A site that mixes exposed hydrophobic side chains with charged residues and open stretches of backbone poses a double problem: a binder must cover the nonpolar surface while satisfying the polar groups it takes away from water. The ribbon-helix-helix protein CopG domain-containing protein from Alphaproteobacteria presents such a site.

The target sequence is: MATENTTRVSFRLKTDIFDLVQKLSADAGLDPSAFMQRALERAVYEHLPPERQRELDNMETLYNAAQSKAREIFDAGRFDEHFTLTVFRELMSDSNSRQLYEQVIEADAYTDGAPKKTPLNMYLGWYIKNAINAQPSLDDAGKPRRAFVKGEPIKSYTLLQSAAARAPALATAQDV

The starting design is a 77-residue minibinder, two helices joined by a loop: SSNEEILQQVLEISYQIEEERNQMIIELAKQMGYGSDDLHSEELMEALAEAFKEYMEENEEMFELFFQLLQEFLENQ

Here is the predicted structure of the unmutated complex.
């Protein structure tokens, strides 16, 4: 009886929290599930086993390195529709970042089909795009265009169009 | 139960949620014709957001317990 009433109150509160998570995750450039998981991990981080702490640290360091590299390359004027590959190549050319990538996927970077690559590569592509506020380049059907590459640890990536030339340049242009 | 026992339950549910999310990503990527060697963008992320919302809706009791335990843990800190 009291459990059901508590459950209903918690359920309504969860619904409000879910809506808030959707808003906050959109503001942070994350999907709701990633945002919620990261928020939880931060709240309990000091209580996690050391191995789990290391996994989270490696992942965060790798994502931060990818975002920093993306901004660095973009600020140097080196944007084209293949930007994701450009950033990924430079990330993999840094021995520390490549080691982190391999530690997260638990395989050599060139291992085809490593199961842990799928979540990592999804978020790497997402973080690279959002670091410079780019948008997917779309085909006539409205689907993201893709490019294919040989000789890299990845085989394909989304082509980008620069929304960052739209965002940062437009913001500063109003000052003149 | 002790605060450490509460934390252990929170972590166990958190690990289950993480594993389920990773499987959703793999399955959605496969459905869209993507594999592990493909870098992605918004289409997969949007599909994940919808799939995760459905997962939460299908597992309401587990998520209620999870948030209740997490709240109790944080209040005891």

All structures here are computed, and each verdict reflects a prediction about the interface, not a measured affinity. Each candidate is compared with the parent sequence, the best design so far. Substitutions are always in the binder, and target residues are identified as such.

The first candidate is L11F/E43F/L48H/F63N. Binder Leu11 rests on target Leu48 and Glu43 on target Pro144, while the binder's own Leu48 grazes target Asp31, Ser33, Met122 and Tyr123, and Phe63 just reaches target Lys14. It is a far poorer predicted binder. No reliable bound arrangement emerges, so contacts cannot identify the cause.

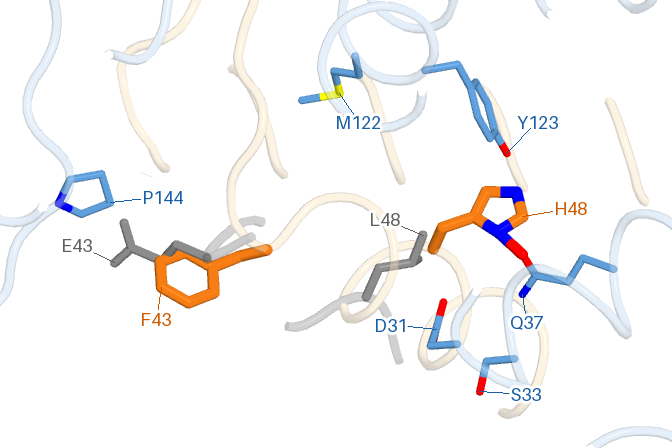
L48H and E43F near target Ser33, Met122, Tyr123 and Pro144, with old side chains gray, new ones orange and target residues blue. Only one of the repeated predictions is pictured each time, with dashes for its possible hydrogen bonds; only those that persist from model to model count as bonds in the text.

H40G removes a loop histidine that lies against target Met122. Predicted binding is about the same, and the parent sequence stands. Gly40 forms a backbone-to-backbone hydrogen bond with target Asn121, which may offset the lost packing.

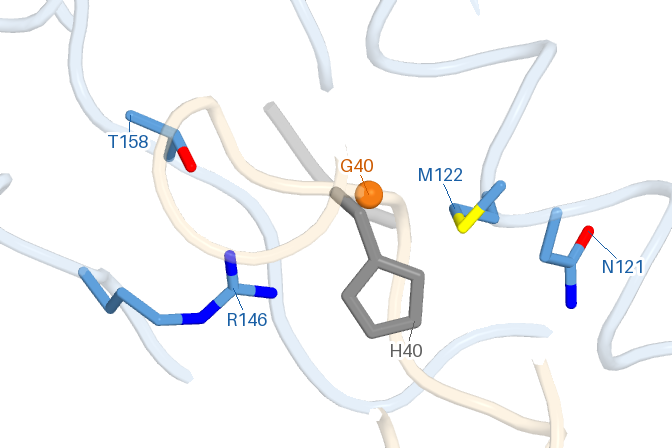
H40G beside target Asn121, Met122, Arg146 and Thr158.

Q16E/H40G/A49T/F66L combines that substitution with three others. Gln16 has no lasting target contact, Ala49 skims target Pro32, and Phe66 sits on target Leu40. This candidate is predicted to bind better and becomes the parent sequence. The Gly40 backbone bonds to target Asn121 and Thr158, and the larger Thr49 settles against target Pro32. Leu66 still meets target Leu40, and Glu16 stays off the interface. A closer fit of the loop and second helix may explain the gain, but no single substitution can be credited.

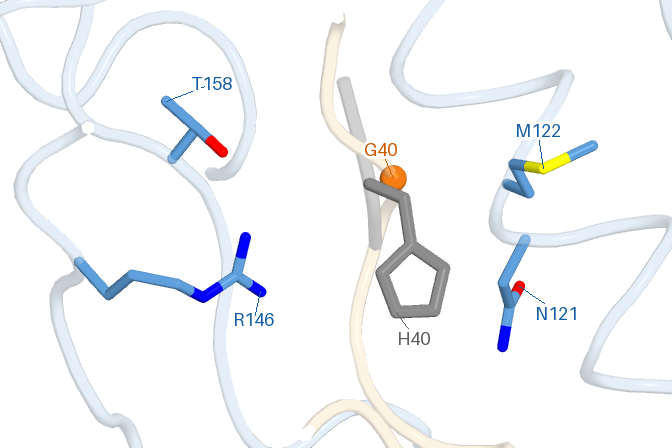
H40G in this combination, with target Asn121, Met122, Arg146 and Thr158.

E42R reverses the charge of a second-helix glutamate that forms a salt bridge with target Lys129. The candidate is predicted to bind about as well and is not retained. Arg42 lies along target Trp126 and Pro136 and hydrogen-bonds to target Gln135, plausibly compensating for the missing ion pair.

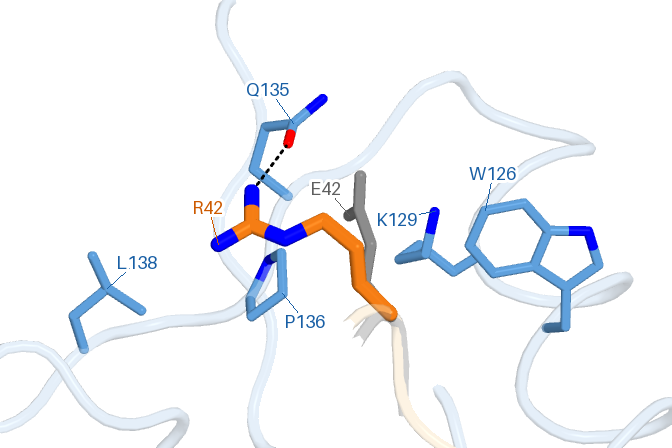
E42R among target Trp126, Lys129, Gln135 and Pro136.

The next candidate is I25M/S36D/K53E/L66F. Ile25, in the first helix, covers target Thr118, Pro119 and Met122, and loop residue Ser36 hydrogen-bonds to target Gly113 and Asn121. Lys53 touches target Phe18, and Leu66 target Leu40. The result is a much poorer predicted binder. Met25 trades target Thr118 for Tyr123, and Glu53 leaves target Phe18. Asp36 gains a salt bridge to target Lys117, but binder Asp37 loses its own. Asp36 also lies near target Asp112, so crowded negative charge may contribute.

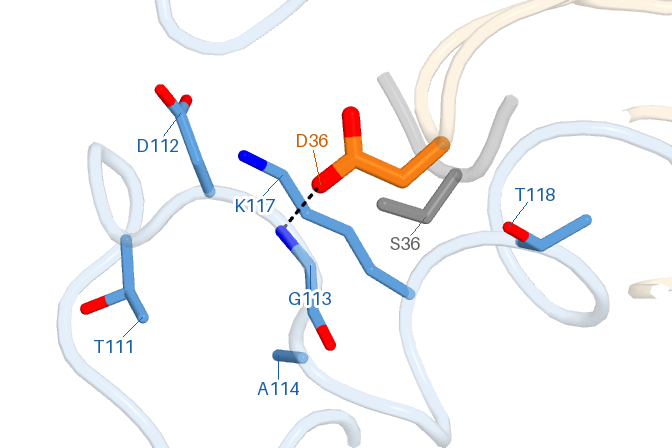
S36D near target Asp112, Gly113, Lys117 and Thr118.

L48F enlarges the second-helix leucine that only brushes target Asp31, Ser33, Met122 and Tyr123. It yields a better predicted binder and is carried forward. Phe48 rests against target Ser33. Elsewhere, binder Asn22 and Ile26 gain contacts with target Pro119 and Pro115, respectively, and the Ser36 backbone bonds to target Thr118, although contacts with target Ala34 and Gln37 lapse. The ring probably fills spare room and adjusts how the binder sits.

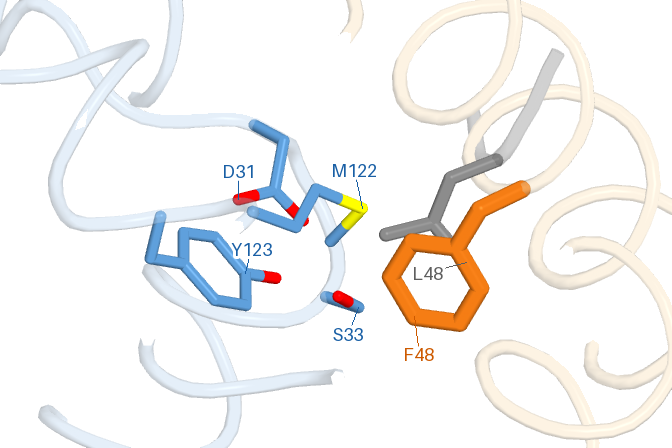
L48F beside target Asp31, Ser33, Met122 and Tyr123.

N22F/I26W/D37Y/F48T replaces that phenylalanine, both of those proline-contacting residues, and Asp37, which forms salt bridges with target Lys117 and Lys155. This candidate is predicted to bind far worse. Its placement is too uncertain to assign contacts; lost ion pairs, added bulk and removal of the ring are all possible causes.

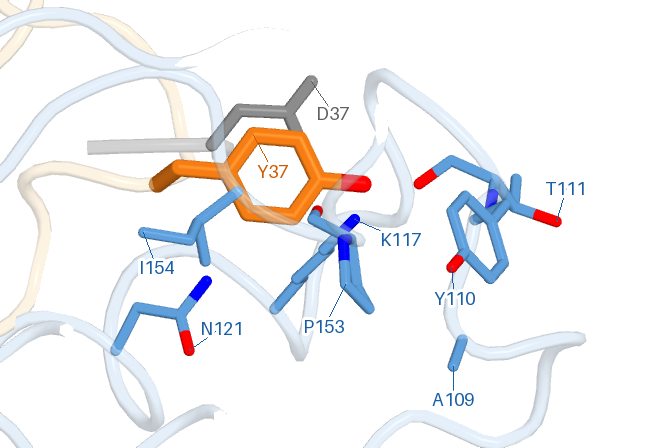
D37Y laid onto the earlier design's pose, near target Lys117, Asn121, Pro153 and Ile154.

V10I adds a carbon to a first-helix valine at the fringe of target Leu40 and Val44. Predicted binding hardly moves, and valine stays. Ile10 touches the same pair just as lightly, suggesting that little extra surface is buried.

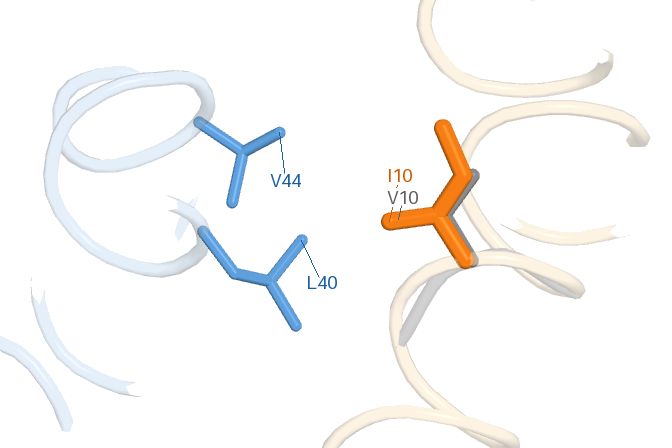
V10I opposite target Leu40 and Val44.

N3Q lengthens an amide near the binder's amino terminus that has no persistent target partner. The candidate is a comparable predicted binder and is set aside. Gln3 likewise finds no partner, which probably explains the indifference.

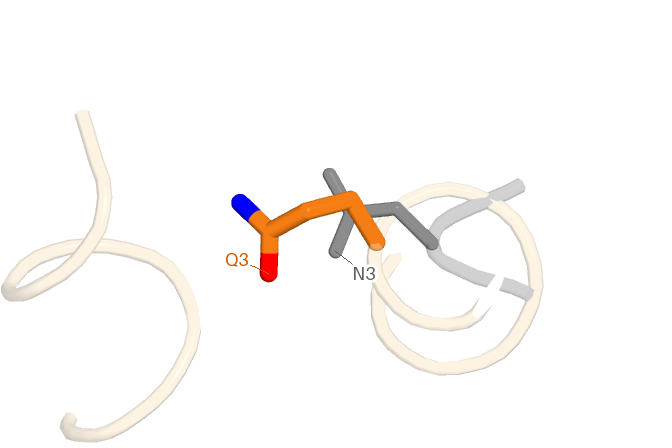
N3Q, with no target residue close enough to be drawn.

I25W/S36T/L44I/F73L alters Ile25 and Ser36, both in contact with target Thr118, along with Leu44 on target Met122 and Phe73 on target His47. It is predicted to bind worse. Trp25 meets target Tyr123 instead of Thr118, and Thr36 lacks the serine's hydrogen bonds to target Asp112, Gly113 and Thr118. Ile44 keeps its partner, whereas Leu73 loses target His47. Bulk at positions 25 and 36 may unseat this region, though the effects cannot be separated.

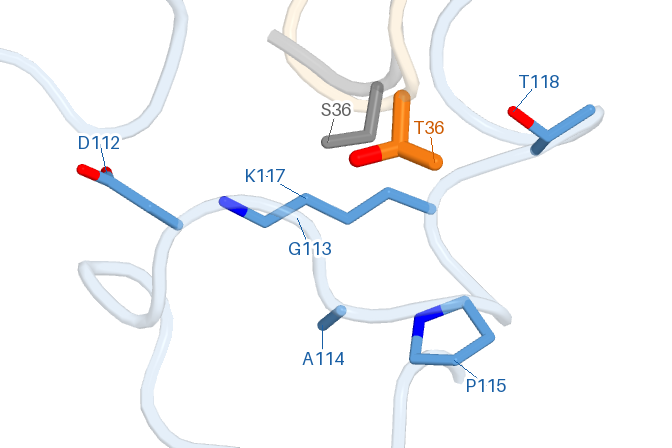
S36T beside target Asp112, Gly113, Lys117 and Thr118.

M45V shortens a second-helix methionine spanning target Asp31, Met122, Tyr123 and Trp126. A poorer predicted binder results. Val45 reaches only target Met122 and Trp126, suggesting that a long, flexible side chain is needed to cover this patch.

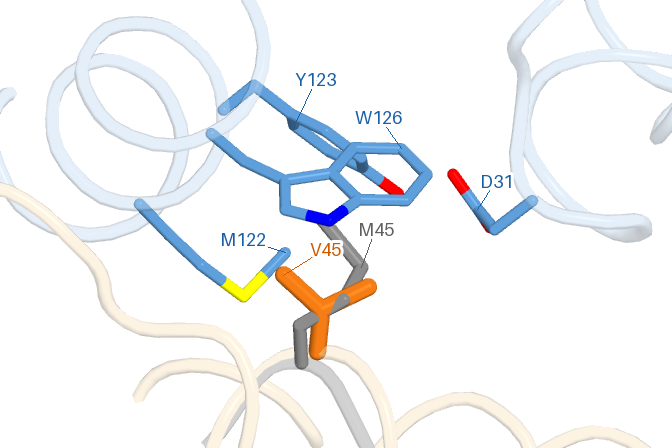
M45V among target Asp31, Met122, Tyr123 and Trp126.

I25V trims the isoleucine lying over target Thr118, Pro119 and Met122. The candidate is predicted to bind about as well as the parent sequence, which is kept. Val25 preserves all those contacts, so a compact, beta-branched side chain appears sufficient.

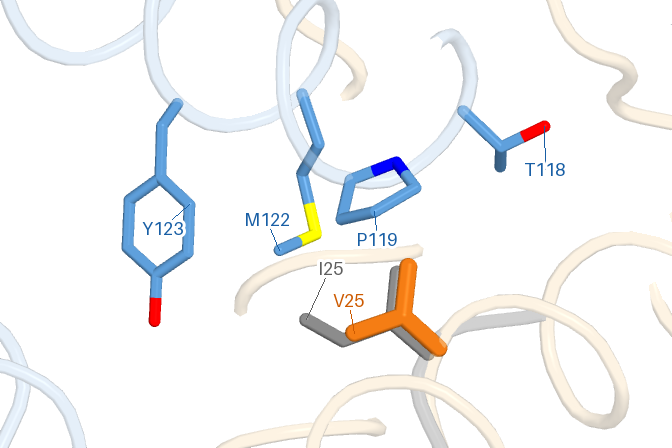
I25V against target Thr118, Pro119, Met122 and Tyr123.

E18D/I25Y/I26F/D38Y changes the same isoleucine and its neighbor Ile26, which leans on target Pro115 and Thr118. It also replaces Glu18, paired with target Arg52, and Asp38, hydrogen-bonded to target Ser156. This candidate is predicted to bind much worse. The shorter Asp18 loses the salt bridge, Tyr25 leaves target Thr118, and Phe26 scarcely reaches it. Tyr38 adds contacts with target Arg146, Tyr157 and Thr158, but these apparently do not repay the losses.

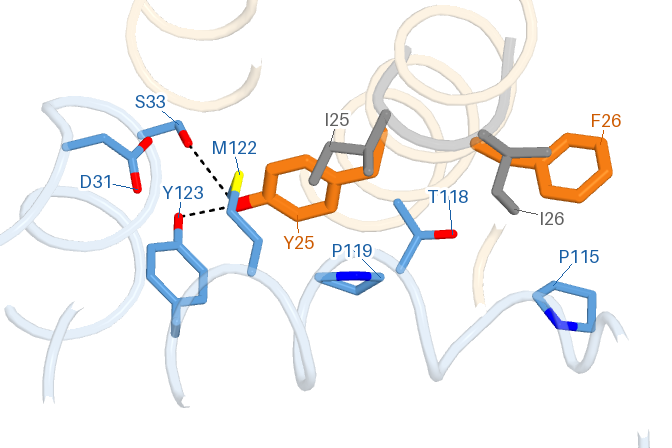
I25Y and I26F near target Pro115, Thr118, Pro119 and Met122.

R21W replaces a first-helix arginine that hydrogen-bonds to target Ser33 and Tyr123. The candidate is a poorer predicted binder. Trp21 keeps the serine bond and lies against target Pro119 and Tyr123, but no longer bonds to the tyrosine. An indole, with its single donor, probably cannot bridge these partners as a guanidinium group does.

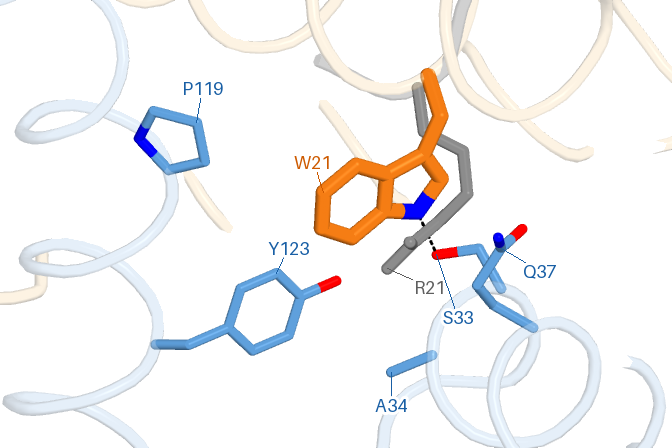
R21W beside target Ser33, Pro119 and Tyr123.

In N22Y/E42Q/E64I/L70F, the outgoing Asn22 touches target Pro119, Glu42 and Glu64 pair with target Lys129 and Lys14, respectively, and Leu70 covers target Leu40 and Ala43. The combination is predicted to bind worse. Packing largely survives, and Phe70 even reaches target Val44, but both salt bridges disappear, as does a hydrogen bond to target Trp126. These polar losses may outweigh the added surface.

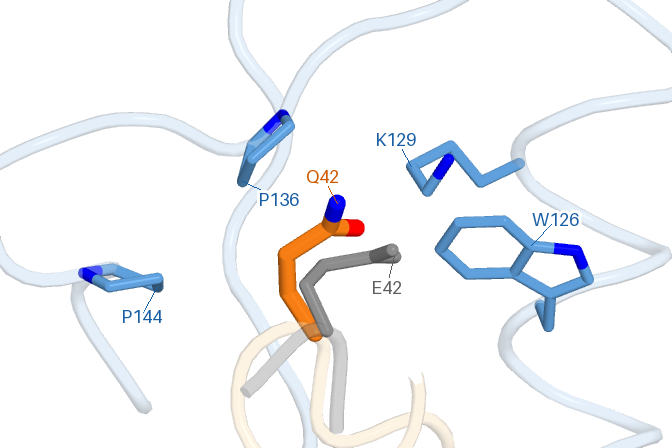
E42Q near target Trp126, Lys129, Pro136 and Pro144.

E42K puts lysine in place of the glutamate that engages target Trp126 and Lys129. This candidate is a poorer predicted binder. Lys42 lies on target Trp126 and Pro136 without the salt bridge or hydrogen bond. Unlike Arg42, it makes no bond to target Gln135, which may explain the difference, although the two were tested in different parent sequences.

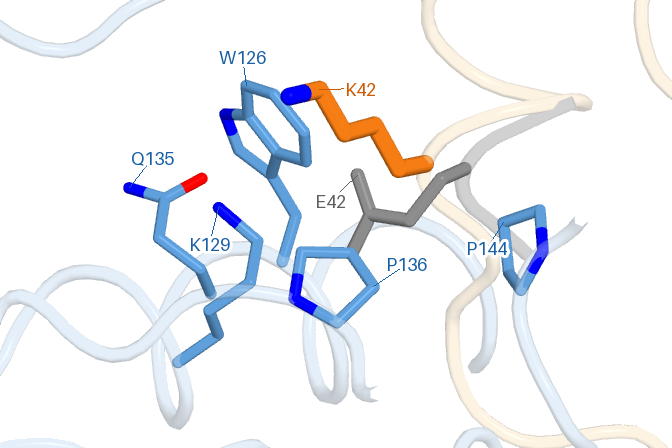
E42K among target Trp126, Lys129, Gln135 and Pro136.

The best design overall carries Q16E/H40G/L48F/A49T/F66L and is predicted to bind far better than the start, with a confidently modelled interface.

Its sequence is: SSNEEILQQVLEISYEIEEERNQMIIELAKQMGYGSDDLGSEELMEAFTEAFKEYMEENEEMFELLFQLLQEFLENQ

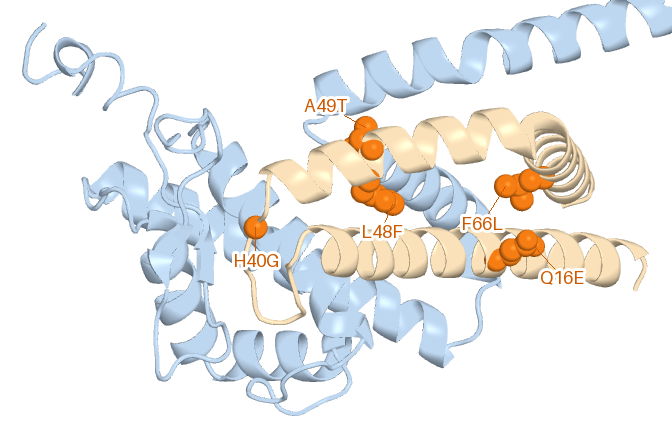
The whole final complex, with the target pale blue, the binder pale orange and the side chains that differ from the start as orange spheres.

The predictions favor a binder whose loop lies close along the target and whose helices cover the adjoining nonpolar patches. In the modelled loop, Ser36 supplies hydrogen bonds, Asp37 pairs with target Lys117 and Lys155, and Leu39 nestles among target Phe88, Ile154 and Tyr157, although that leucine is never varied. Gly40 offers backbone bonds; neutral alone, it accompanies a gain when joined by Glu16, Thr49 and Leu66.

On the first helix, the predictions favor a bridging donor such as Arg21 and a compact isoleucine or valine at position 25. On the second, they favor the reach of Met45, the ring of Phe48, and a side chain at position 42 that finds a polar partner, as glutamate and arginine do.

They disfavor valine at 45, tryptophan at 21 and lysine at 42. With less certainty, because these substitutions come in groups, they also discourage larger residues at 22, 25, 26 and 36 and giving up salt bridges for bulk. Many poorer predicted binders lose the bond from the Ser36 backbone to target Thr118 even when the substitution lies elsewhere, so added packing appears most useful when it leaves the loop's hydrogen bonds intact.